# Mutating a minibinder against a fungal A/B barrel protein

The starting design was an 85-residue helical minibinder that sat with its first and third helices against a stress-response A/B barrel domain-containing protein from Agaricomycetes.

Target sequence: MAIQHVVLSKFKADVDEAGQAKIFNIARGYLATIPQAKNAAVGPPINSRLSRGYTYGMVVTFDDSTALGAYLQHPQHLALIQALNPYTEGMMVYQIEVPDGVMSKL

Starting binder sequence: NFEGLSPKEREKAEREQLAEMGRELIALAEEFFAIRRQMKEKGATEELRRQLARVLRSMGRFFREKARQGLGKEAEHVFEMVFFM

Computed backbone of the complex, before any changes:
């Protein structure tokens, strides 16, 4: 079963909008090099009024739990974490299994 | 404690502290993942179980040290990023 991996997180208060944009470009670069990380997106909320204090999110599709495991241990994932860590506080992670064939109808 | 630092100096010092914490925990995570890959390939041999126990003890020491420094919540956050993000 495919997995939708959803992360909501917060930049530390001292990270301004220009700094956030630079960090997003770096994160997108790392994610693009991880073959298991399909349809990866990282960025700020479109509407901050309902974001509940989370200032960025990441959504990644994995083919199955094996692909998720390979992603987590991938050197480029660890590099992504090292790049994000000094600027981030707080995180919520949510993972949704998707029945086979459902995503293809969208 | 960052006594005597300006606000900008404090921000820089805090970021450097988090970056160092990240490097420390990522090195432990790399060891952990390498052992887990070997266990999948070779089975959970006695030597691999001993290696895993040593890494888990090193992770425990990392968290105890950070807690003594008042950085327990920061260490938890970095752990969550490394293993779950």
């Amino acid at each position: 079963m495919a997995i939708q991996h959803v992360v909501l997180s917060k930049f530390k208060a001292d990270v301004d909008e220009a700094g956030q944009a630079k960090i997003f470009n770096i994160a997108r670069g790392y994610l693009a090099t991880i073959p298991q990380a399909k349809n990866a997106a990282v960025g700020p909320p479109i509407n901050s009024r309902l974001s509940r204090g989370y200032t960025y999110g990441m959504v990644v599709t994995f083919d199955d739990s094996t692909a998720l495991g390979a992603y987590l241990q991938h050197p480029q994932h660890l590099a992504l974490i090292q790049a994000l860590n000094p600027y981030t506080e707080g995180m919520m992670v949510y993972q949704i299994e998707v029945p086979d064939g459902v995503m293809s109808k969208l | 404690n960052f006594e005597g630092l300006s606000p900008k100096e404090r921000e820089k010092a805090e970021r450097e502290q988090l970056a160092e914490m990240g490097r420390e925990l990522i090195a432990l995570a790399e060891e952990f993942f390498a052992i887990r890959r070997q266990m999948k390939e070779k089975g959970a041999t006695e030597e691999l179980r001993r290696q895993l126990a040593r890494v888990l003890r090193s992770m425990g020491r990392f968290f105890r040290e950070k807690a003594r420094q008042g950085l327990g919540k920061e260490a938890e956050h970095v752990f969550e990023m490394v293993f779950f993000m």

All structures and binding effects described here came from computational prediction, not from measurement.

The binder's first helix ran from the target loops carrying D14 and P86, past target Q82 and L78, to target L72 and Q73. Its third helix lay against the target's L84 to G90 stretch. The last binder residue, M85, reached into a largely hydrophobic pocket between the target's strands and a helix.

Each mutant was made from, and compared with, the best design so far, called the parent sequence.

## 1. L18->Y/A19->G/M81->L/M85->Q

In the first helix, L18 touched target K12 and P86, and A19 made a backbone hydrogen bond with target Q82. M81, in the third helix, lay against target L84, N85 and T88, while M85 occupied the pocket.

Predicted binding was much weaker. The mutant could not be placed reliably, so its contacts were unknown. Putting a polar glutamine among hydrophobic side chains may have contributed.

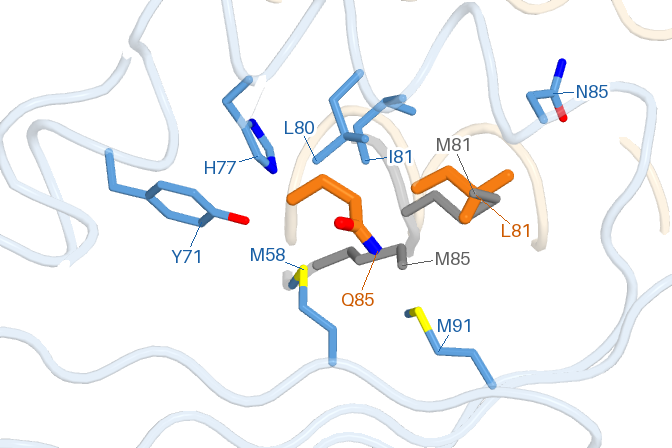
M85->Q and M81->L, laid onto the parent's pose near target M58, Y71, I81 and N85, with old side chains gray, new ones orange and target residues blue. Throughout, dashed lines are the polar contacts of just the one model drawn; a bond that most other predictions lack is treated as absent in the text.

## 2. R15->W/R37->S/V78->T/M81->Y

Along the first helix, R15 formed a salt bridge with target D14, and R37 hydrogen-bonded to target Q73. Binder V78 and M81 both rested on target N85.

The mutations greatly reduced predicted binding and left no dependable pose. Tryptophan cannot form a salt bridge, and tyrosine is stiffer than methionine, but the cause could not be assigned.

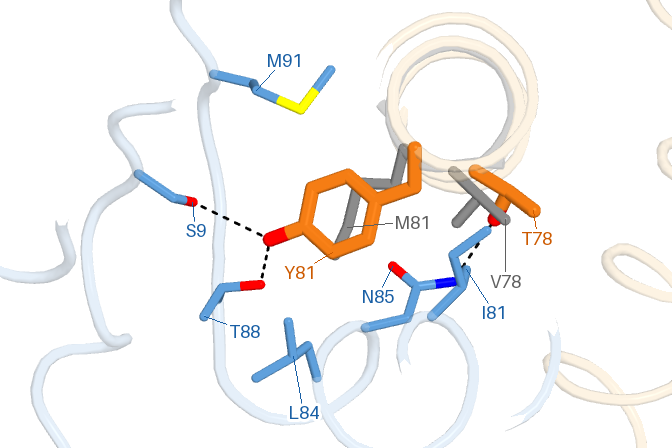
M81->Y and V78->T beside target I81, L84, N85 and T88.

## 3. E11->N/I26->S/F83->M/M85->Y

Binder E11 sat near the like-charged target D14, and I26, midway along the first helix, contacted target L78 and Q82. Binder F83 only grazed target L72, while M85 nestled among target V7, Y56, I81, L84 and M91.

This mutant had weaker predicted binding. N11 hydrogen-bonded to target D14 and Y85 to target S9, but S26 hardly reached its neighbors, and backbone hydrogen bonds with target Q82 and G90 disappeared. These losses probably outweighed the new bonds.

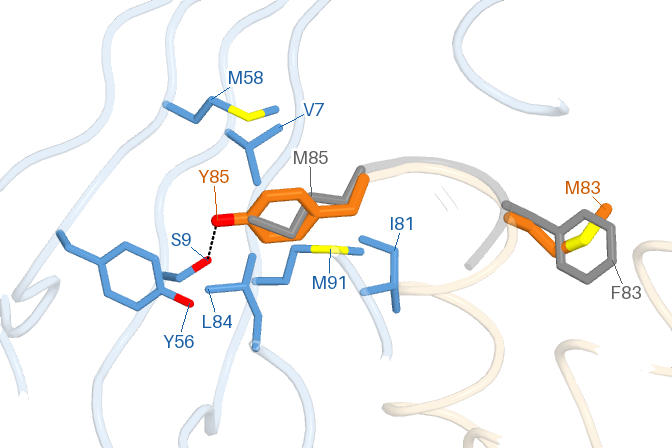
M85->Y and F83->M with target V7, S9, Y56, M58 and M91.

## 4. L18->A/F33->S/H77->Y/V78->N

Binder L18 leaned on target K12 and P86, and F33, late in the first helix, covered target L72 and Q73. In the third helix, H77 hydrogen-bonded to the backbone of target T88 and G90, and V78 touched target N85.

Predicted binding fell sharply, and no trustworthy arrangement emerged. Shrinking three hydrophobic side chains or making them polar plausibly removed too much packing, though losing the histidine could also have mattered.

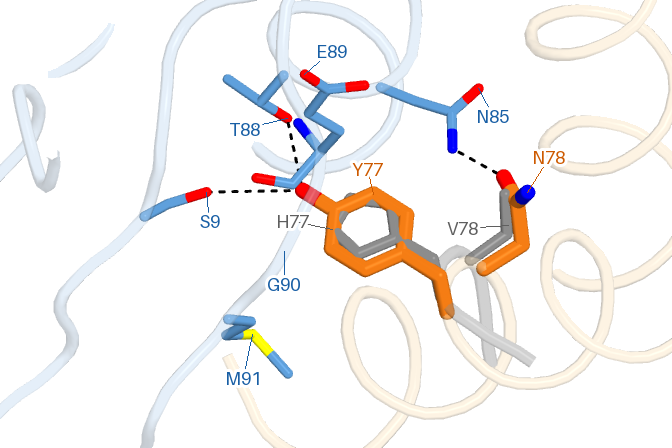
H77->Y and V78->N near target N85, T88, E89 and G90.

## 5. L18->K/R23->I/F33->S/F83->V

Binder L18 met target K12 and P86, and R23 shared a backbone hydrogen bond with target Q82. F33 lay on target L72 and Q73, with binder F83 at the edge of that patch.

The result was much weaker predicted binding. K18 added hydrogen bonds to the backbone of target N85 and T88, and I23 kept the bond with target Q82. However, S33 scarcely reached target Q73, binder R37 lost its bond there, and binder H77 let go of target T88. Removing the ring at position 33 may have loosened that end of the interface.

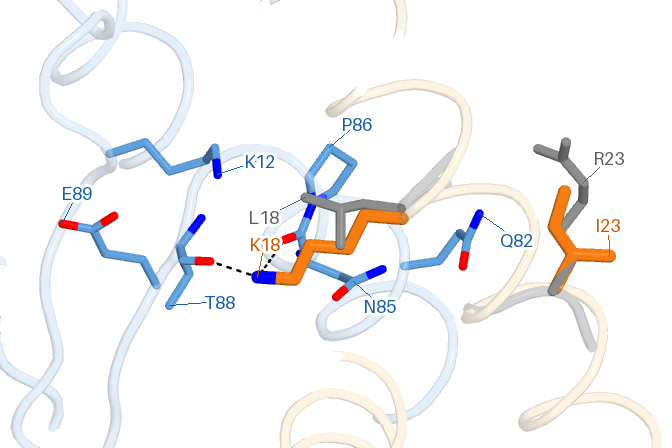
L18->K and R23->I with target K12, Q82, N85, P86 and T88.

## 6. R23->N/M85->N

Binder R23 engaged target Q82 through a backbone hydrogen bond. M85 filled the pocket and made backbone bonds with target H5 and Y71.

Predicted binding was reduced. Binder N85 kept those backbone bonds but no longer reached target Y56 or L84. N23 hydrogen-bonded to target Q82, while binder A19 lost its bond there. A short, polar asparagine probably suited the pocket poorly, although it was not tested alone.

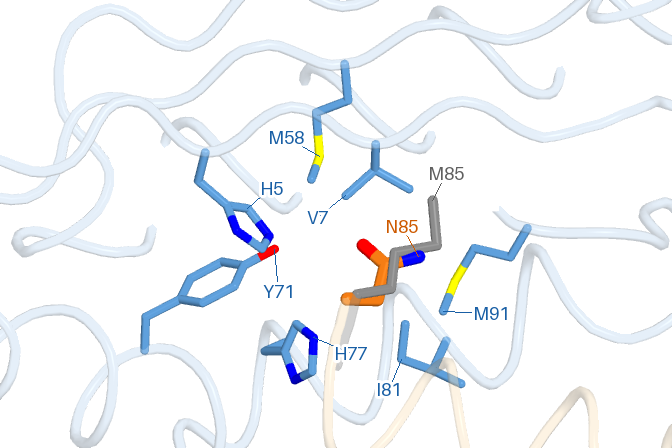
M85->N among target H5, V7, Y71, I81 and M91.

## 7. I26->Y

The branched side chain of binder I26 fitted against L78 and Q82 on a target helix.

This single mutation made predicted binding much weaker. Y26 hydrogen-bonded to the backbone of target I81 and Q82 but left target L78. Binder A19 and R23 lost their bonds with target Q82, and L18 lost contact with target K12. The ring was probably too bulky for this closely packed spot, gaining its own bonds at its neighbors' expense.

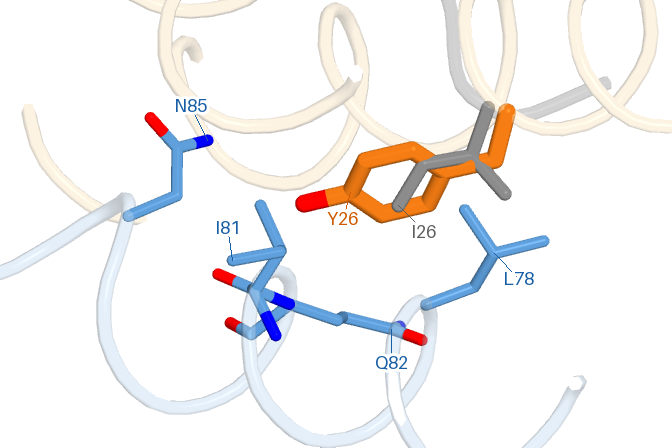
I26->Y against target L78, I81, Q82 and N85.

## 8. R10->E/F33->K/V78->F/M85->L

R10, early in the first helix, had no consistent target partner. Binder F33 covered target L72 and Q73, V78 met target N85, and M85 sat in the pocket.

Predicted binding was greatly reduced, with a pose too uncertain to interpret. Trading an aromatic ring for a charge while reshaping two other packing residues may have spoiled the fit.

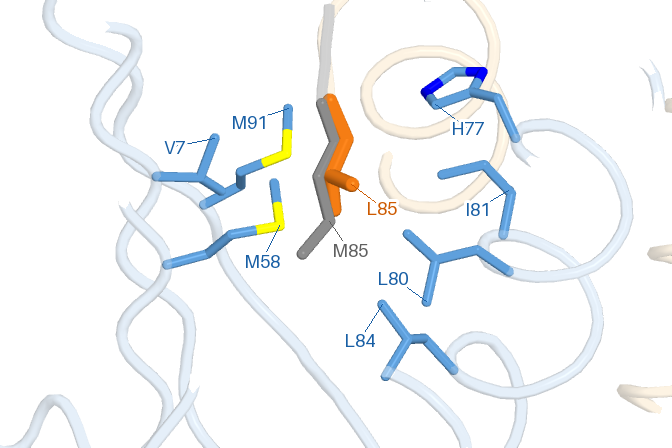
M85->L with target V7, M58, I81, L84 and M91.

## 9. E11->M/L18->K/F33->H/F83->E

Binder E11 adjoined target D14, and L18 touched target K12 and P86. At the other end, F33 contacted target L72 and Q73, and F83 brushed target L72.

The combination weakened predicted binding. M11 removed the charge repulsion with target D14. K18 again bonded to the target backbone, though close to the positive target K12. H33 lost target L72, and binder H77 lost some contact with target T88 and G90. Poorer packing at both ends was a possible explanation.

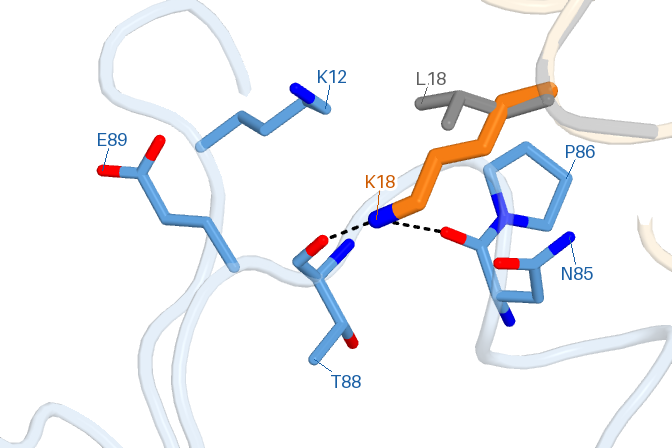
L18->K near target K12, N85, P86, T88 and E89.

## 10. L18->K/A19->N

These first-helix neighbors made backbone hydrogen bonds with target N85 and Q82, respectively, and L18 also lay against target K12 and P86.

Predicted binding improved, and this mutant became the parent sequence. K18 bonded to the backbone of target N85 and T88, and N19 added contact with target P86. Binder H77 gained a hydrogen bond to target T88, while binder M81 lost contact with it. Exposed backbone offers good partners for polar side chains, which may explain the gain, but neither mutation could be credited alone.

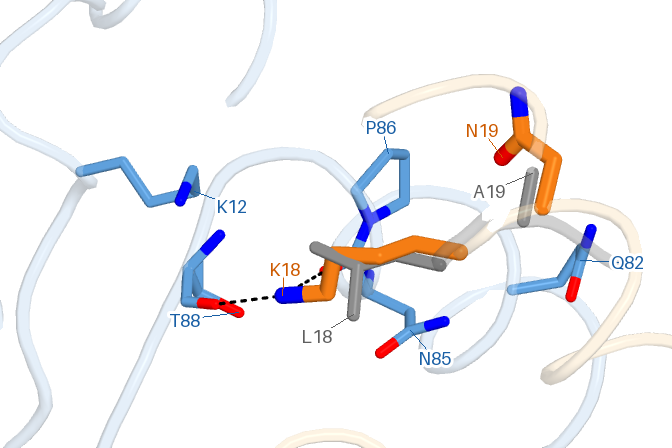
L18->K and A19->N beside target Q82, N85, P86 and T88.

## 11. E11->T/K18->L/R37->Q/V78->L

Binder E11 still faced target D14, and K18 bonded to the backbone of target N85 and T88. R37 hydrogen-bonded to target Q73, and V78 rested on target N85.

With stronger predicted binding, this mutant took over as the parent sequence. T11 and Q37 made only glancing contacts, the restored L18 gave up lysine's extra bonds, and N19 lost contact with target P86. Binder L78 stayed against target N85. Relief of repulsion near target D14, or a better fit from the larger side chain at 78, may have outweighed the lost bonds.

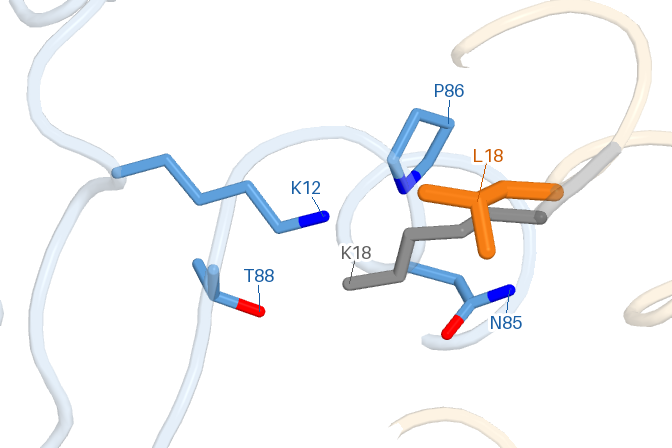
K18->L with target K12, N85, P86 and T88.

## 12. N19->Y

In the new parent sequence, N19 met the target only through a backbone hydrogen bond with Q82.

Tyrosine reduced predicted binding. Y19 kept that bond and added packing against target Q82 and P86, while binder T11 and R15 gained contacts with target D14. The contacts did not explain the decline.

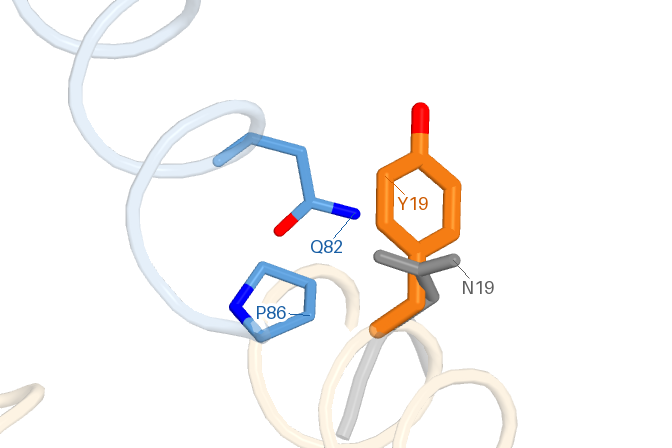
N19->Y beside target Q82 and P86.

## 13. L18->Y/I26->L

Binder L18 rested on target P86, and I26 on target L78 and Q82.

Predicted binding was far weaker. Y18 hydrogen-bonded to target K12, and L26 kept isoleucine's partners. However, binder R15 lost its salt bridge with target D14, and R23 its bond with target Q82. The bulky tyrosine may have shifted the helix, although leucine's different branching could also have contributed.

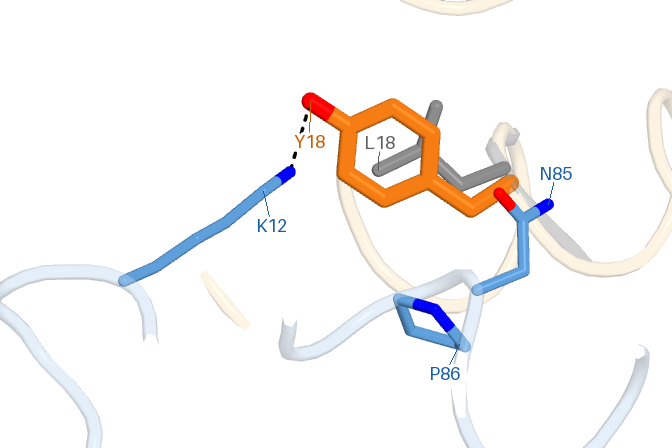
L18->Y near target K12, N85 and P86.

## 14. E80->W

E80, in the binder's third helix, made only slight contact with target M91.

Predicted binding was essentially unchanged, so the parent sequence was kept. W80 settled against target M91, but extra hydrophobic contact there apparently offered little net benefit.

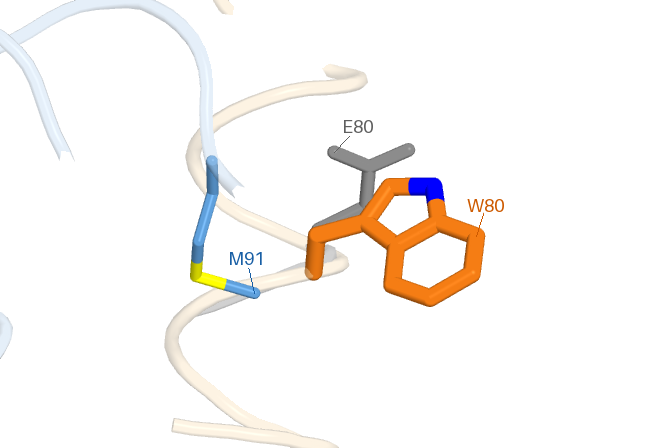
E80->W next to target M91.

## 15. L25->F

L25, in the binder's first helix, had no lasting contact with the target.

The mutation strengthened predicted binding and was carried forward. F25 had no consistent target partner either, but binder T11 now packed against target D14, and F33 extended to target L78. The effect was probably indirect, perhaps through packing within the binder that adjusted how the helix lay.

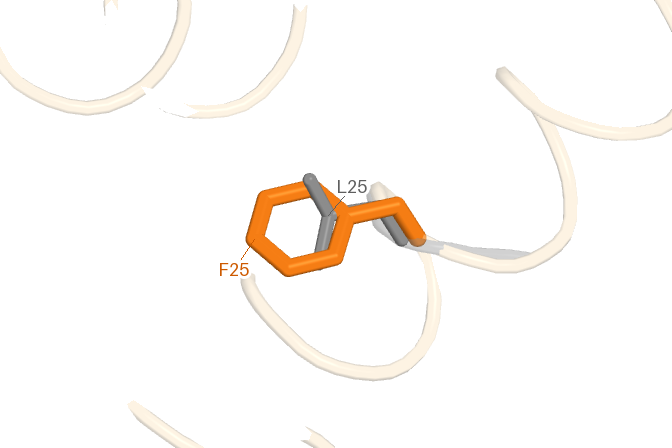
L25->F, with no target residue near enough to be drawn.

## 16. R15->Y/F33->H/V82->K/M85->W

Binder R15 paired with target D14, and F33 spanned target L72, Q73 and L78. V82, in the third helix, skimmed target L72, H77, L78 and I81, while M85 occupied the pocket.

Predicted binding dropped steeply. Y15, K82 and W85 hydrogen-bonded to target D14, the L72 backbone and S9, respectively. Yet the salt bridge was gone, H33 retained only target Q73, and binder L18 and N19 lost their backbone bonds to the target. The new contacts seemingly could not compensate for a less well seated first helix.

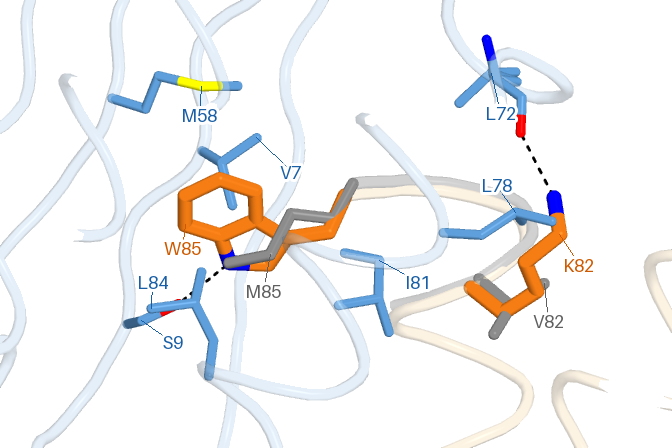
M85->W and V82->K with target V7, S9, M58, L72 and L78.

## The final design and what the target favors

The best design was mutant 15: NFEGLSPKERTKAEREQLNEMGREFIALAEEFFAIRQQMKEKGATEELRRQLARVLRSMGRFFREKARQGLGKEAEHLFEMVFFM

It differed from the start by E11->T/A19->N/L25->F/R37->Q/V78->L. Its predicted binding was much stronger, and its interface was modelled with confidence.

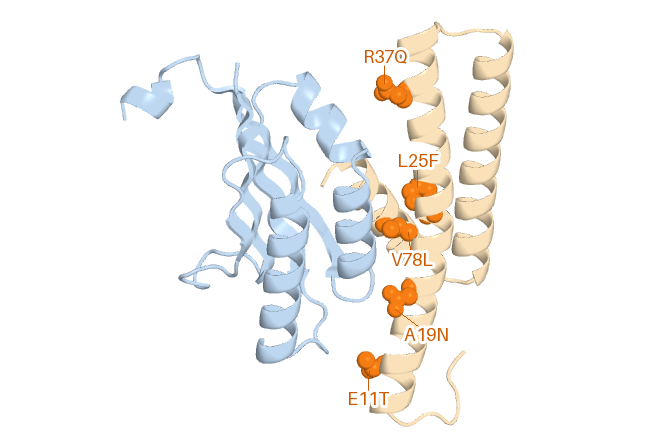
The final complex, with the target pale blue, the binder pale orange and side chains that differ from the start shown as orange spheres.

The predictions favored a hydrophobic framework on the binder: compact I26 against target L78 and Q82, aromatic F33 over target L72, Q73 and L78, flexible M81 against target I81, L84 and N85, and M85 in the pocket by target V7 and M91. Every mutant that altered one of these fared worse, although only position 26 was tested alone.

Around that framework, they favored binder R15 paired with target D14, binder H77 bonded to target T88 and G90, and backbone hydrogen bonds linking binder positions 18, 19 and 23 to target N85 and Q82. Binder position 18 accepted leucine or lysine. Neutral T11, polar N19 and aliphatic L78 each entered the binder in a favorable combination, whereas F25 helped by itself without steady target contact.

The predictions argued against tyrosine at binder positions 19 and 26 and, less directly, at 18, and against polar replacements at 33 or 85. They also cautioned against adding hydrogen bonds or bulk at the cost of the first helix's existing contacts.